# Mutations in a minibinder against an HD domain-containing protein

The target is an HD domain-containing protein from Eubacteriales.

Target sequence: VDLSKTLLMCLIHDLGELFMGDIPANTSPNEEEKHAAEERDVKKVLSLLPEDQQKELFRLWQEYNENTTPEAKLVKALDKAETILQHNQGKNPPDFDYEFNLEYGKKYFQEDEKLLRLREKIDEDTENRMKE

Starting binder, 72 residues: DKRKNIKKIVKKLKLLKVRAKFIVELLIEVIGEQKDTSPKDRKEVAKVKKRLDDIFEQLRKKIKKKLKKEED

In silico complex, binder last:
């Protein structure tokens, strides 16, 4: 795994969210329109940087979304881990659905033994929050 | 109100930076379970973390400047 590439990919993977604002998740009619909007927004963010950085980071964004390389798969799994951990460590509404989080993004951890071990620890933590 | 919008975007950028750094720490934990984590790897991580900070700072400054012009 290319460590430098993977770390930079962690930075750029969600930059497309910067300008989306308060758009509800179910107002977009299809996945092609959602993908096009995310690409447009990430390009808008990257245009603020020098051209050579724009090209490098956009290529990494494309790789992340294609999700075919080991680096992209790793960042995807860790992104899901972060989401679940934030819920487990934070204050949530009393009726928060921790059971949903036990299944959320599970497929991204299955092919890597280290990721599988990480996910098991996270799910144990999630189960403990359900008992509270 | 454009002033509230600017504050929301800058706050969102800060949140994205915090999330990215958290994911970086998870990555370090995952690769640290390998016995071949070297001093060279630790130096590379530090170098990239500095680069990440520089990129976020560039974005923050440019966003504030661009939105201030739109306010006028």
């Amino acid at each position: 795994v290319d460590l430098s590439k993977t770390l930079l990919m962690c930075l750029i993977h969600d930059l497309g969210e910067l300008f989306m604002g308060d758009i509800p998740a179910n107002t977009s009619p299809n996945e092609e329109e959602k993908h096009a909007a995310e690409e447009r927004d990430v390009k808008k963010v990257l245009s603020l940087l020098p051209e050579d950085q724009q090209k490098e980071l956009f290529r990494l964004w494309q790789e992340y979304n294609e999700n075919t390389t080991p680096e992209a798969k790793l960042v995807k799994a860790l992104d899901k881990a972060e989401t679940i951990l934030q819920h487990n460590q934070g204050k949530n509404p009393p009726d928060f659905d921790y059971e949903f989080n036990l299944e959320y993004g599970k497929k991204y951890f299955q092919e890597d033994e280290k990721l599988l071990r990480l996910r098991e620890k996270i799910d144990e933590d999630t189960e403990n929050r359900m008992k509270e | 109100d454009k002033r509230k919008n600017i504050k929301k975007i800058v706050k969102k950028l800060k949140l994205l930076k915090v999330r990215a750094k958290f994911i970086v720490e998870l990555l370090i934990e995952v690769i640290g379970e390998q016995k071949d984590t070297s001093p060279k790897d630790r130096k590379e991580v530090a170098k990239v973390k500095k680069r990440l900070d520089d990129i976020f700072e560039q974005l923050r400054k440019k966003i504030k400047k661009k939105l201030k012009k739109e306010e006028d």

Every structure and binding outcome described here is predicted by computation rather than measured.

## Round 1: Ala20→Thr and Val48→Met

Carrying Ala20→Thr and Val48→Met, the binder is predicted to bind better than the starting design. In the binder's first helix, Ala20 only grazes target Cys10 and Leu11, whereas the larger threonine packs against both. In its second helix, Met48 keeps the valine's contacts with target Ser4, Leu7 and Leu8. Fuller packing on this largely nonpolar surface may explain the gain, though neither mutation is tested alone. The variant becomes the baseline.

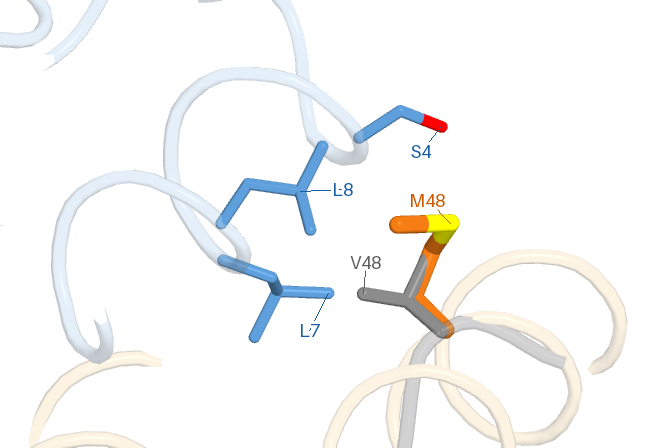
Val48→Met beside target Ser4, Leu7 and Leu8, with the old side chain in gray, the new one in orange and target residues in blue. Throughout, dashed lines are the polar contacts of just the one model drawn; the text goes by what most predictions agree on, which may be fewer bonds.

## Round 2: Phe56→Met and Lys62→Arg

Together, Phe56→Met and Lys62→Arg are predicted to be very harmful to binding. Both lie in the second helix. Met56 still touches target Leu11, and Arg62 keeps the lysine's packing on target Leu48 while adding a hydrogen bond to its backbone. These contacts do not explain the drop, although a flexible methionine may fill the space less well than an aromatic ring. The baseline stays.

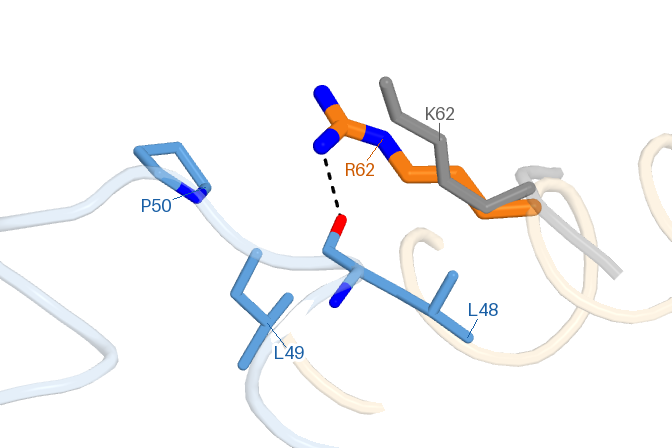
Lys62→Arg with target Leu48, Leu49 and Pro50.

## Round 3: Thr20→Val and Ile23→Gln

Modelling places the Thr20→Val and Ile23→Gln variant below the baseline. Val20 retains target Leu11 but loses Cys10. One helical turn along, Ile23 packs on target Cys10, Leu78, Asp79 and Glu82, of which glutamine keeps only Glu82. The pair thus gives up both contacts with target Cys10, which may matter more than either mutation separately. Neither is kept.

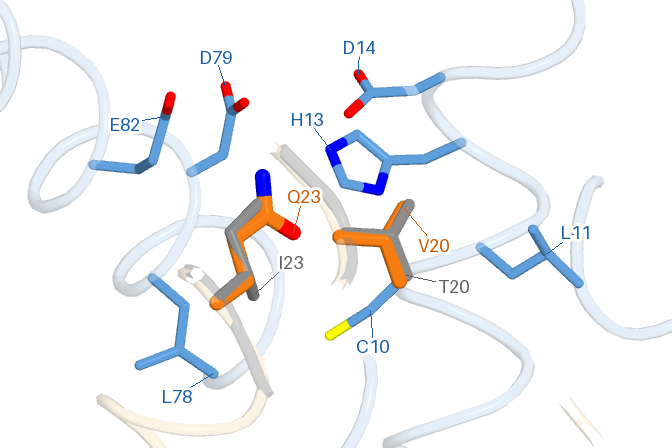
Ile23→Gln and Thr20→Val among target Cys10, Leu11, His13, Asp14, Leu78, Asp79 and Glu82.

## Round 4: Ile9→Gln, Lys12→Arg and Leu52→Ile

The variant with Ile9→Gln, Lys12→Arg and Leu52→Ile looks, in the model, like a better binder than the baseline. Early in the first helix, Gln9 keeps target Phe19 but releases Leu18, and Arg12 stays on target Leu18 while trading Glu17 for Gly21. In the second helix, Ile52 touches only target Leu7, where leucine also reaches Leu8 and Leu11. Binder Ile63 shifts from target Leu48 to Leu18. The contacts offer no clear reason for the gain, and all three mutations enter the baseline.

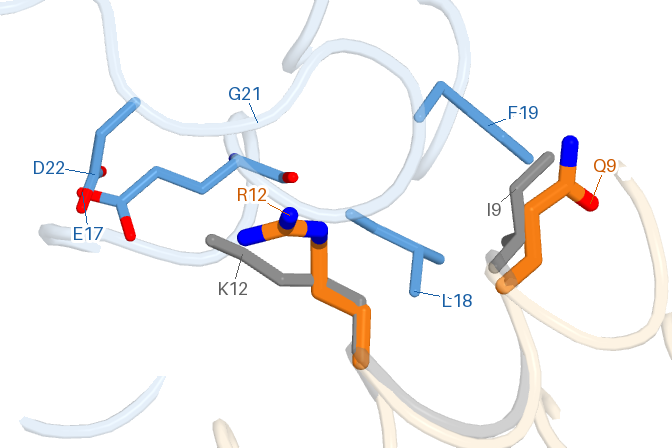
Lys12→Arg and Ile9→Gln near target Glu17, Leu18, Phe19, Gly21 and Asp22.

## Round 5: Leu15→Glu

The Leu15→Glu variant probably binds as strongly as the baseline, according to the prediction. Neither side chain at this first-helix position makes steady contact with the target, which may be why a charge is tolerated. Elsewhere, binder Gln9 gains a hydrogen bond to target Asp22, and binder Leu26 loses target Ala81. The mutation is not kept.

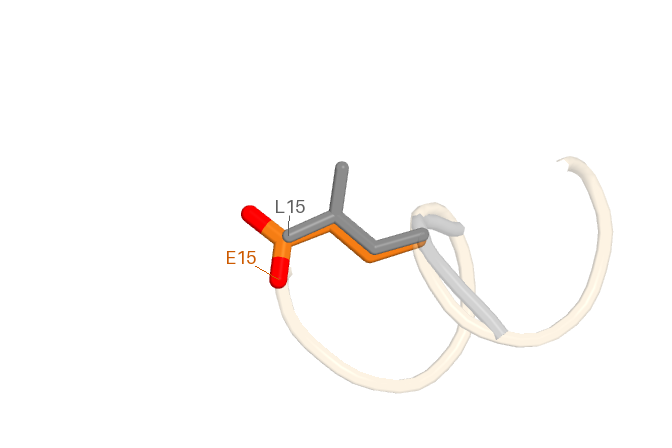
Leu15→Glu, with no target residue close enough to be drawn.

## Round 6: Lys62→Ile

One would expect the Lys62→Ile variant to bind the target about as tightly as the baseline. Isoleucine packs on target Leu48 just as lysine does. This suggests that the contact relies on the hydrocarbon part of the side chain and has no need of a positive charge. The baseline keeps Lys62.

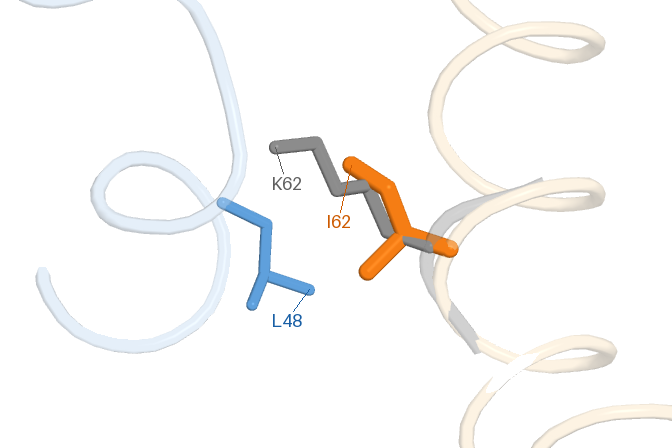
Lys62→Ile next to target Leu48.

## Round 7: Phe56→Arg

With Phe56→Arg, the binder is greatly impaired in predicted binding. Arginine still touches target Leu11, and binder Ile52 even gains a contact there, but a charged, flexible side chain now stands in for a flat nonpolar ring. This lone mutation shows that position 56 matters. Since the uncharged methionine of round 2 also accompanies a large loss, the ring's shape and bulk probably count, along with its hydrophobicity. Phe56 stays.

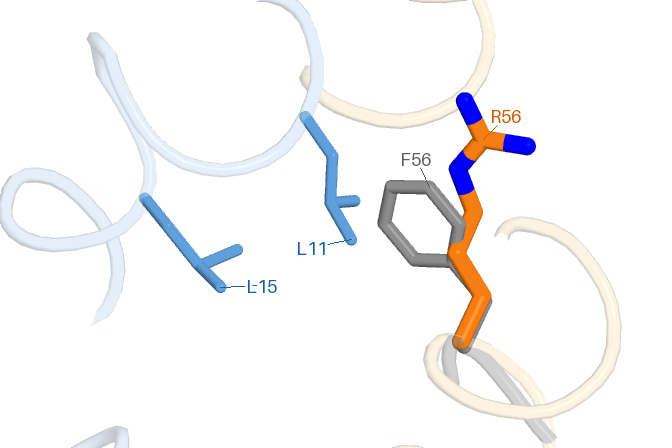
Phe56→Arg with target Leu11 and Leu15.

## Round 8: Val24→Leu, Leu27→Lys and Ile63→Leu

The combination of Val24→Leu, Leu27→Lys and Ile63→Leu is computed to be very harmful to binding. In the first helix, Leu24 keeps target Leu7 but loses Cys10. Leu27 sits among target Thr6, Leu7, Leu74 and Leu78, and lysine retains only Leu7 and Leu78. In the second helix, residue 63 moves from target Leu18 to Leu48. Placing a charge among leucines is a plausible cause of the loss, though it is not isolated. All three are discarded.

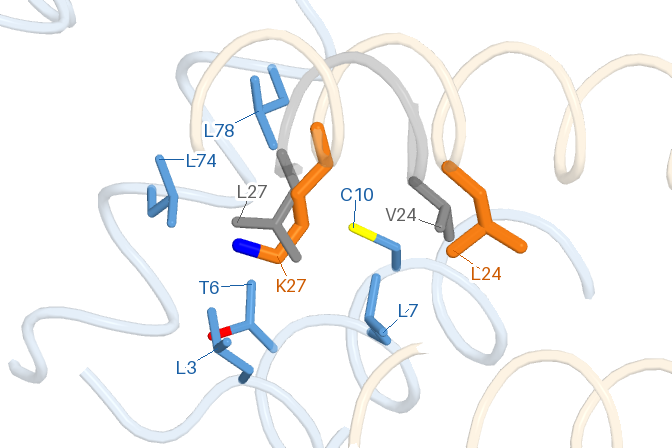
Leu27→Lys and Val24→Leu against target Leu3, Thr6, Leu7, Cys10, Leu74 and Leu78.

## Round 9: Arg12→Trp and Lys66→Leu

The prediction puts the variant with Arg12→Trp and Lys66→Leu below the baseline. Trp12 keeps target Leu18 and exchanges Gly21 for Met20, while neighboring binder Leu13 loses its hold on target Leu18. Residue 66, late in the second helix, only brushes target Leu48 in either form. The bulky indole may disturb local packing, and both mutations remove positive charge near a target with many acidic residues. The baseline is unchanged.

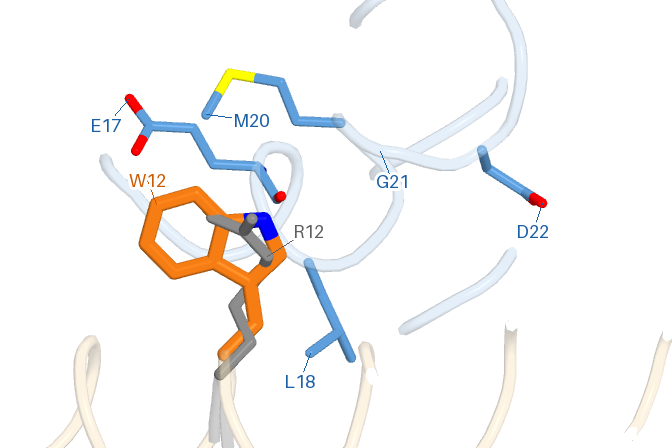
Arg12→Trp near target Glu17, Leu18, Met20, Gly21 and Asp22.

## Round 10: Gly32→Phe

The modelled Gly32→Phe variant looks like a better binder than the baseline. Gly32, at the end of the first helix, has no steady target contact, and phenylalanine only grazes target Leu3. More changes around it: binder Ile31 leaves target Leu3, packs on Leu74 and forms a backbone hydrogen bond with Lys114. Binder Glu33 also replaces Gln34 against target Lys114. The benefit may therefore be indirect, with the removal of a flexible glycine settling the helix end. Phe32 joins the baseline.

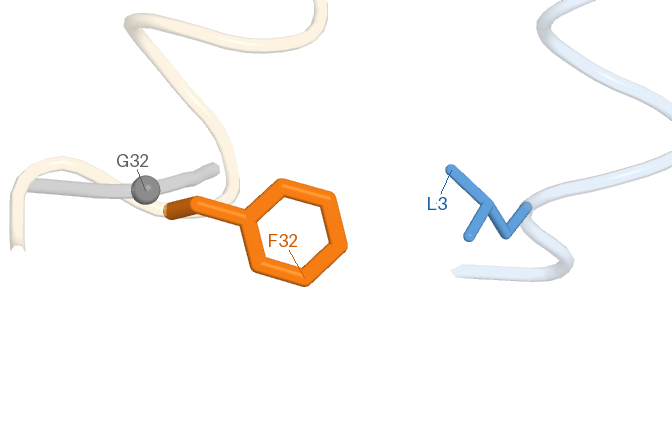
Gly32→Phe beside target Leu3.

## Round 11: Glu44→Asp, Phe56→Val and Gln58→Tyr

The variant with Glu44→Asp, Phe56→Val and Gln58→Tyr is predicted to bind less strongly than the baseline. All three lie in the second helix. Glu44 packs on target Leu3 and hydrogen-bonds to Ser4, despite lying near the like-charged Asp2, whereas the shorter aspartate makes no steady contact. Val56 scarcely reaches target Leu11. Tyr58 keeps target Leu49 and adds Pro50, but forfeits the glutamine's hydrogen bond to target Gln53. Any of these losses could contribute, and none of the mutations is kept.

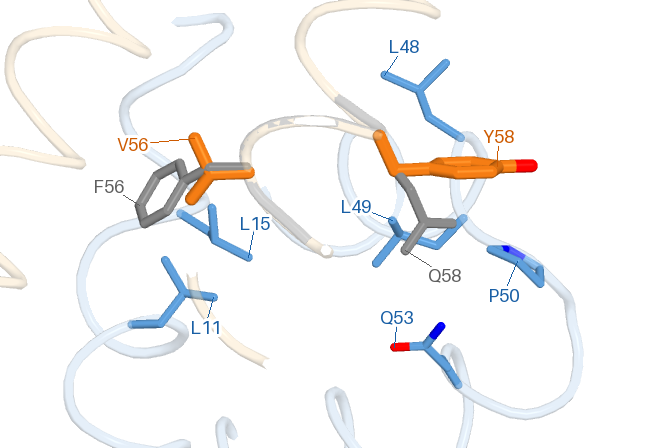
Gln58→Tyr and Phe56→Val with target Leu11, Leu15, Leu48, Leu49, Pro50 and Gln53.

## Round 12: Leu59→Pro

One would expect the Leu59→Pro variant to bind more weakly than the baseline. Leu59 fits into a nonpolar cluster of target Leu15, Val45, Leu48 and Leu49, and proline reaches only the last two. Proline also lacks the backbone NH that supports a helix, so both thinner packing and strain in the second helix are likely costs. New hydrogen bonds from binder Thr20 to target Asp14 apparently do not compensate. Leu59 stays.

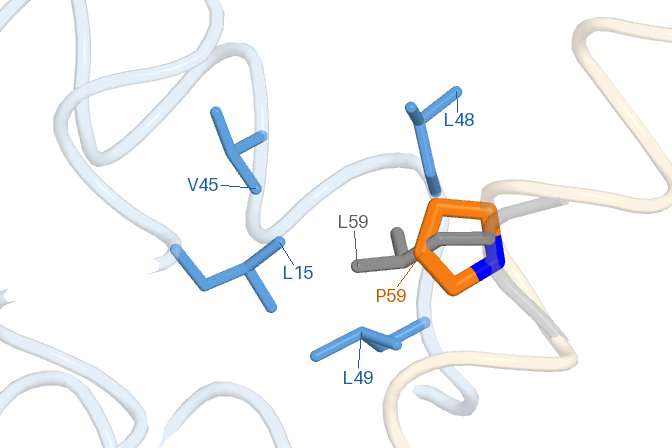
Leu59→Pro among target Leu15, Val45, Leu48 and Leu49.

## Round 13: Phe22→Thr and Ile23→Gln

Carrying Phe22→Thr and Ile23→Gln, the binder is essentially unchanged in predicted binding. Thr22 keeps target Glu82 but loses Leu85. Gln23 gives up target Leu78, retains Cys10 and Glu82, and hydrogen-bonds to His13. Nearby, binder Leu26 gains target Ala81 and Leu118. These additions may offset the lost packing, and the result suggests that glutamine alone does not account for round 3. The baseline stands.

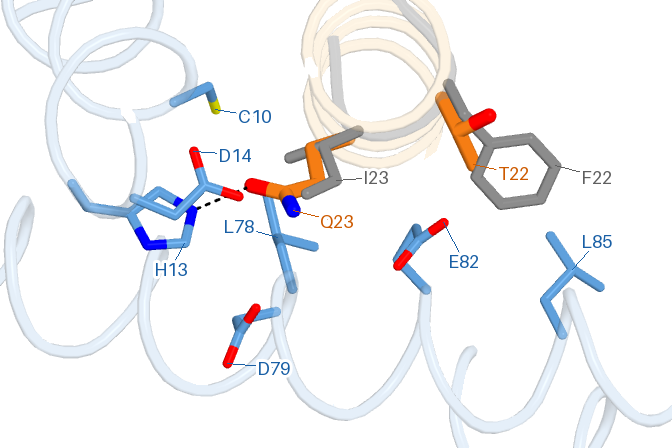
Ile23→Gln and Phe22→Thr with target Cys10, His13, Asp14, Leu78, Asp79, Glu82 and Leu85.

## Round 14: Leu16→Ala, Met48→Val and Lys66→Arg

Taken together, Leu16→Ala, Met48→Val and Lys66→Arg are harmful to modelled binding. Leu16, in the first helix, packs on target Asp14, Leu15 and Leu18, and alanine holds none of them. Val48 touches the same target residues as methionine, and residue 66 only skims target Phe19 before and after. Binder Arg19 gains salt bridges to target Asp79 and Glu82, but binder Leu59 loses target Leu15. The gap left at position 16 is the most evident explanation, though the reversal at 48 may contribute. The set is dropped.

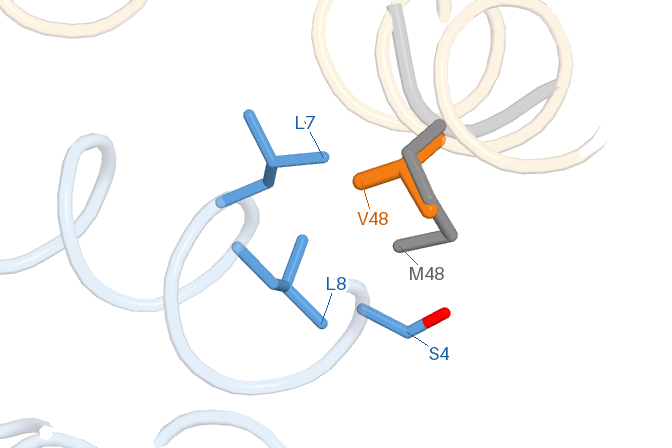
Met48→Val beside target Ser4, Leu7 and Leu8.

## Round 15: Leu15→Glu and Asp36→Gly

In predicted binding, the variant with Leu15→Glu and Asp36→Gly is level with the baseline. Neither position 15 nor position 36, in the loop between the helices, has steady target contact before or after. Binder Arg12 loses a hydrogen bond to the backbone of target Leu18 at no apparent cost. The result agrees with round 5, and neither mutation is kept.

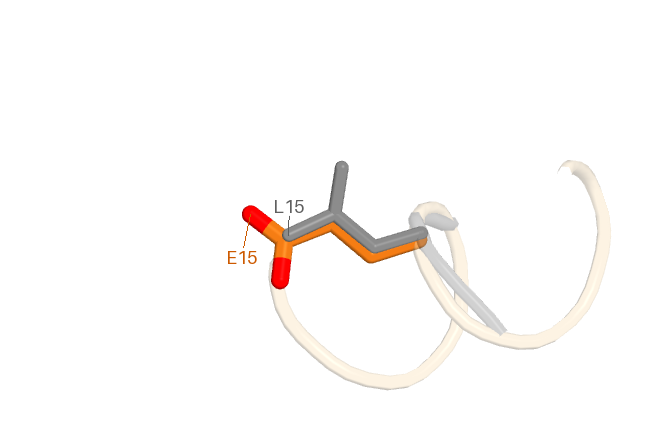
Leu15→Glu, which has no target residue near enough to show.

## Round 16: Leu27→Ala, Glu29→Leu and Ile63→Leu

The variant with Leu27→Ala, Glu29→Leu and Ile63→Leu looks like a better binder than the baseline in the prediction. Leu27 packs on target Thr6, Leu7, Leu74 and Leu78, while alanine only lightly touches Thr6, Leu7, Cys10 and Leu78. Leu29 just reaches target Leu118, where glutamate has no steady contact, and Leu63 preserves the contact with target Leu18. Meanwhile, binder Val30 gains target Leu74, and binder Ile31 gains target Val1 and Thr6. A small residue at 27 may let the helix end sit closer without introducing the charge of round 8, although the individual effects are unresolved. All three mutations enter the baseline.

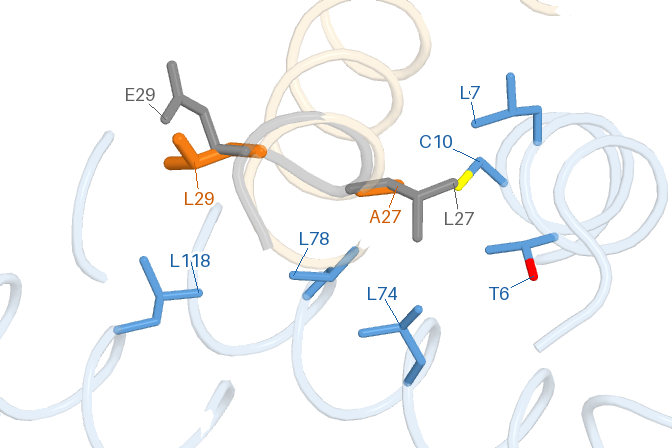
Leu27→Ala and Glu29→Leu with target Thr6, Leu7, Cys10, Leu74, Leu78 and Leu118.

## Round 17: Arg3→Ala, Lys14→Glu and Ile23→Gln

The variant with Arg3→Ala, Lys14→Glu and Ile23→Gln is predicted to bind about as strongly as the baseline. First-helix positions 3 and 14 make no steady target contact in either form. Gln23 again loses target Leu78 and keeps Cys10 and Glu82, this time hydrogen-bonding to both His13 and Asp79. The site borders nonpolar and polar target residues, so hydrogen bonds can apparently substitute for some packing. The baseline is retained.

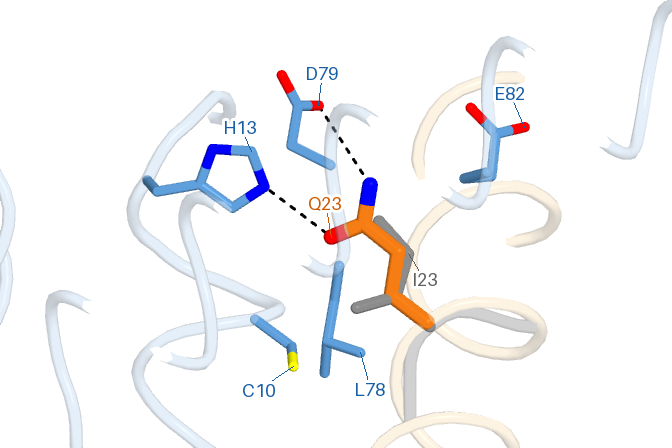
Ile23→Gln among target Cys10, His13, Leu78, Asp79 and Glu82.

## The best design and what the target favors

The best design is that of round 16, which combines the mutations of rounds 1, 4, 10 and 16. It is predicted to bind far better than the starting design, and its interface is modelled with confidence.

Final binder: DKRKNIKKQVKRLKLLKVRTKFIVELAILVIFEQKDTSPKDRKEVAKMKKRIDDIFEQLRKKLKKKLKKEED

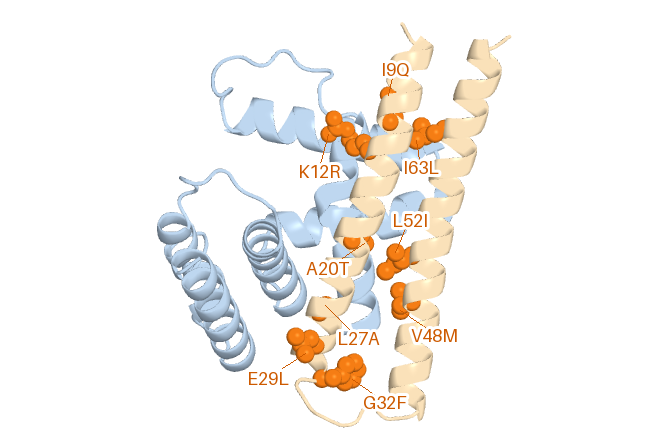
The final complex, with the target in pale blue, the binder in pale orange and side chains that differ from the start as orange spheres.

The predictions favor two intact helices that lay nonpolar side chains along the target's leucine-rich surface. Single mutations give the firmest evidence: phenylalanine at binder position 56 against target Leu11, leucine rather than proline at 59 against target Leu15, Val45, Leu48 and Leu49, and phenylalanine rather than glycine at 32. Grouped mutations more tentatively support Leu16 on target Leu18, Thr20 on target Leu11, Met48 on target Leu7 and Leu8, and a small, uncharged residue at 27, with binder Val30 and Ile31 covering target Leu74.

Polar side chains complete the modelled interface. Binder Arg19 forms salt bridges with target Asp14, Asp79 and Glu82, binder Glu33 pairs with target Arg117, and binder Glu44 and Gln58 hydrogen-bond to target Ser4 and Gln53, respectively. Binder position 23 can accept isoleucine or glutamine, and 62 lysine or isoleucine, while 3, 14, 15 and 36 tolerate the changes tried.

The predictions argue against replacing the ring at binder position 56 or putting proline at 59. With less certainty, they also disfavor a charge at 27, tryptophan at 12 and shorter side chains at 16 or 44.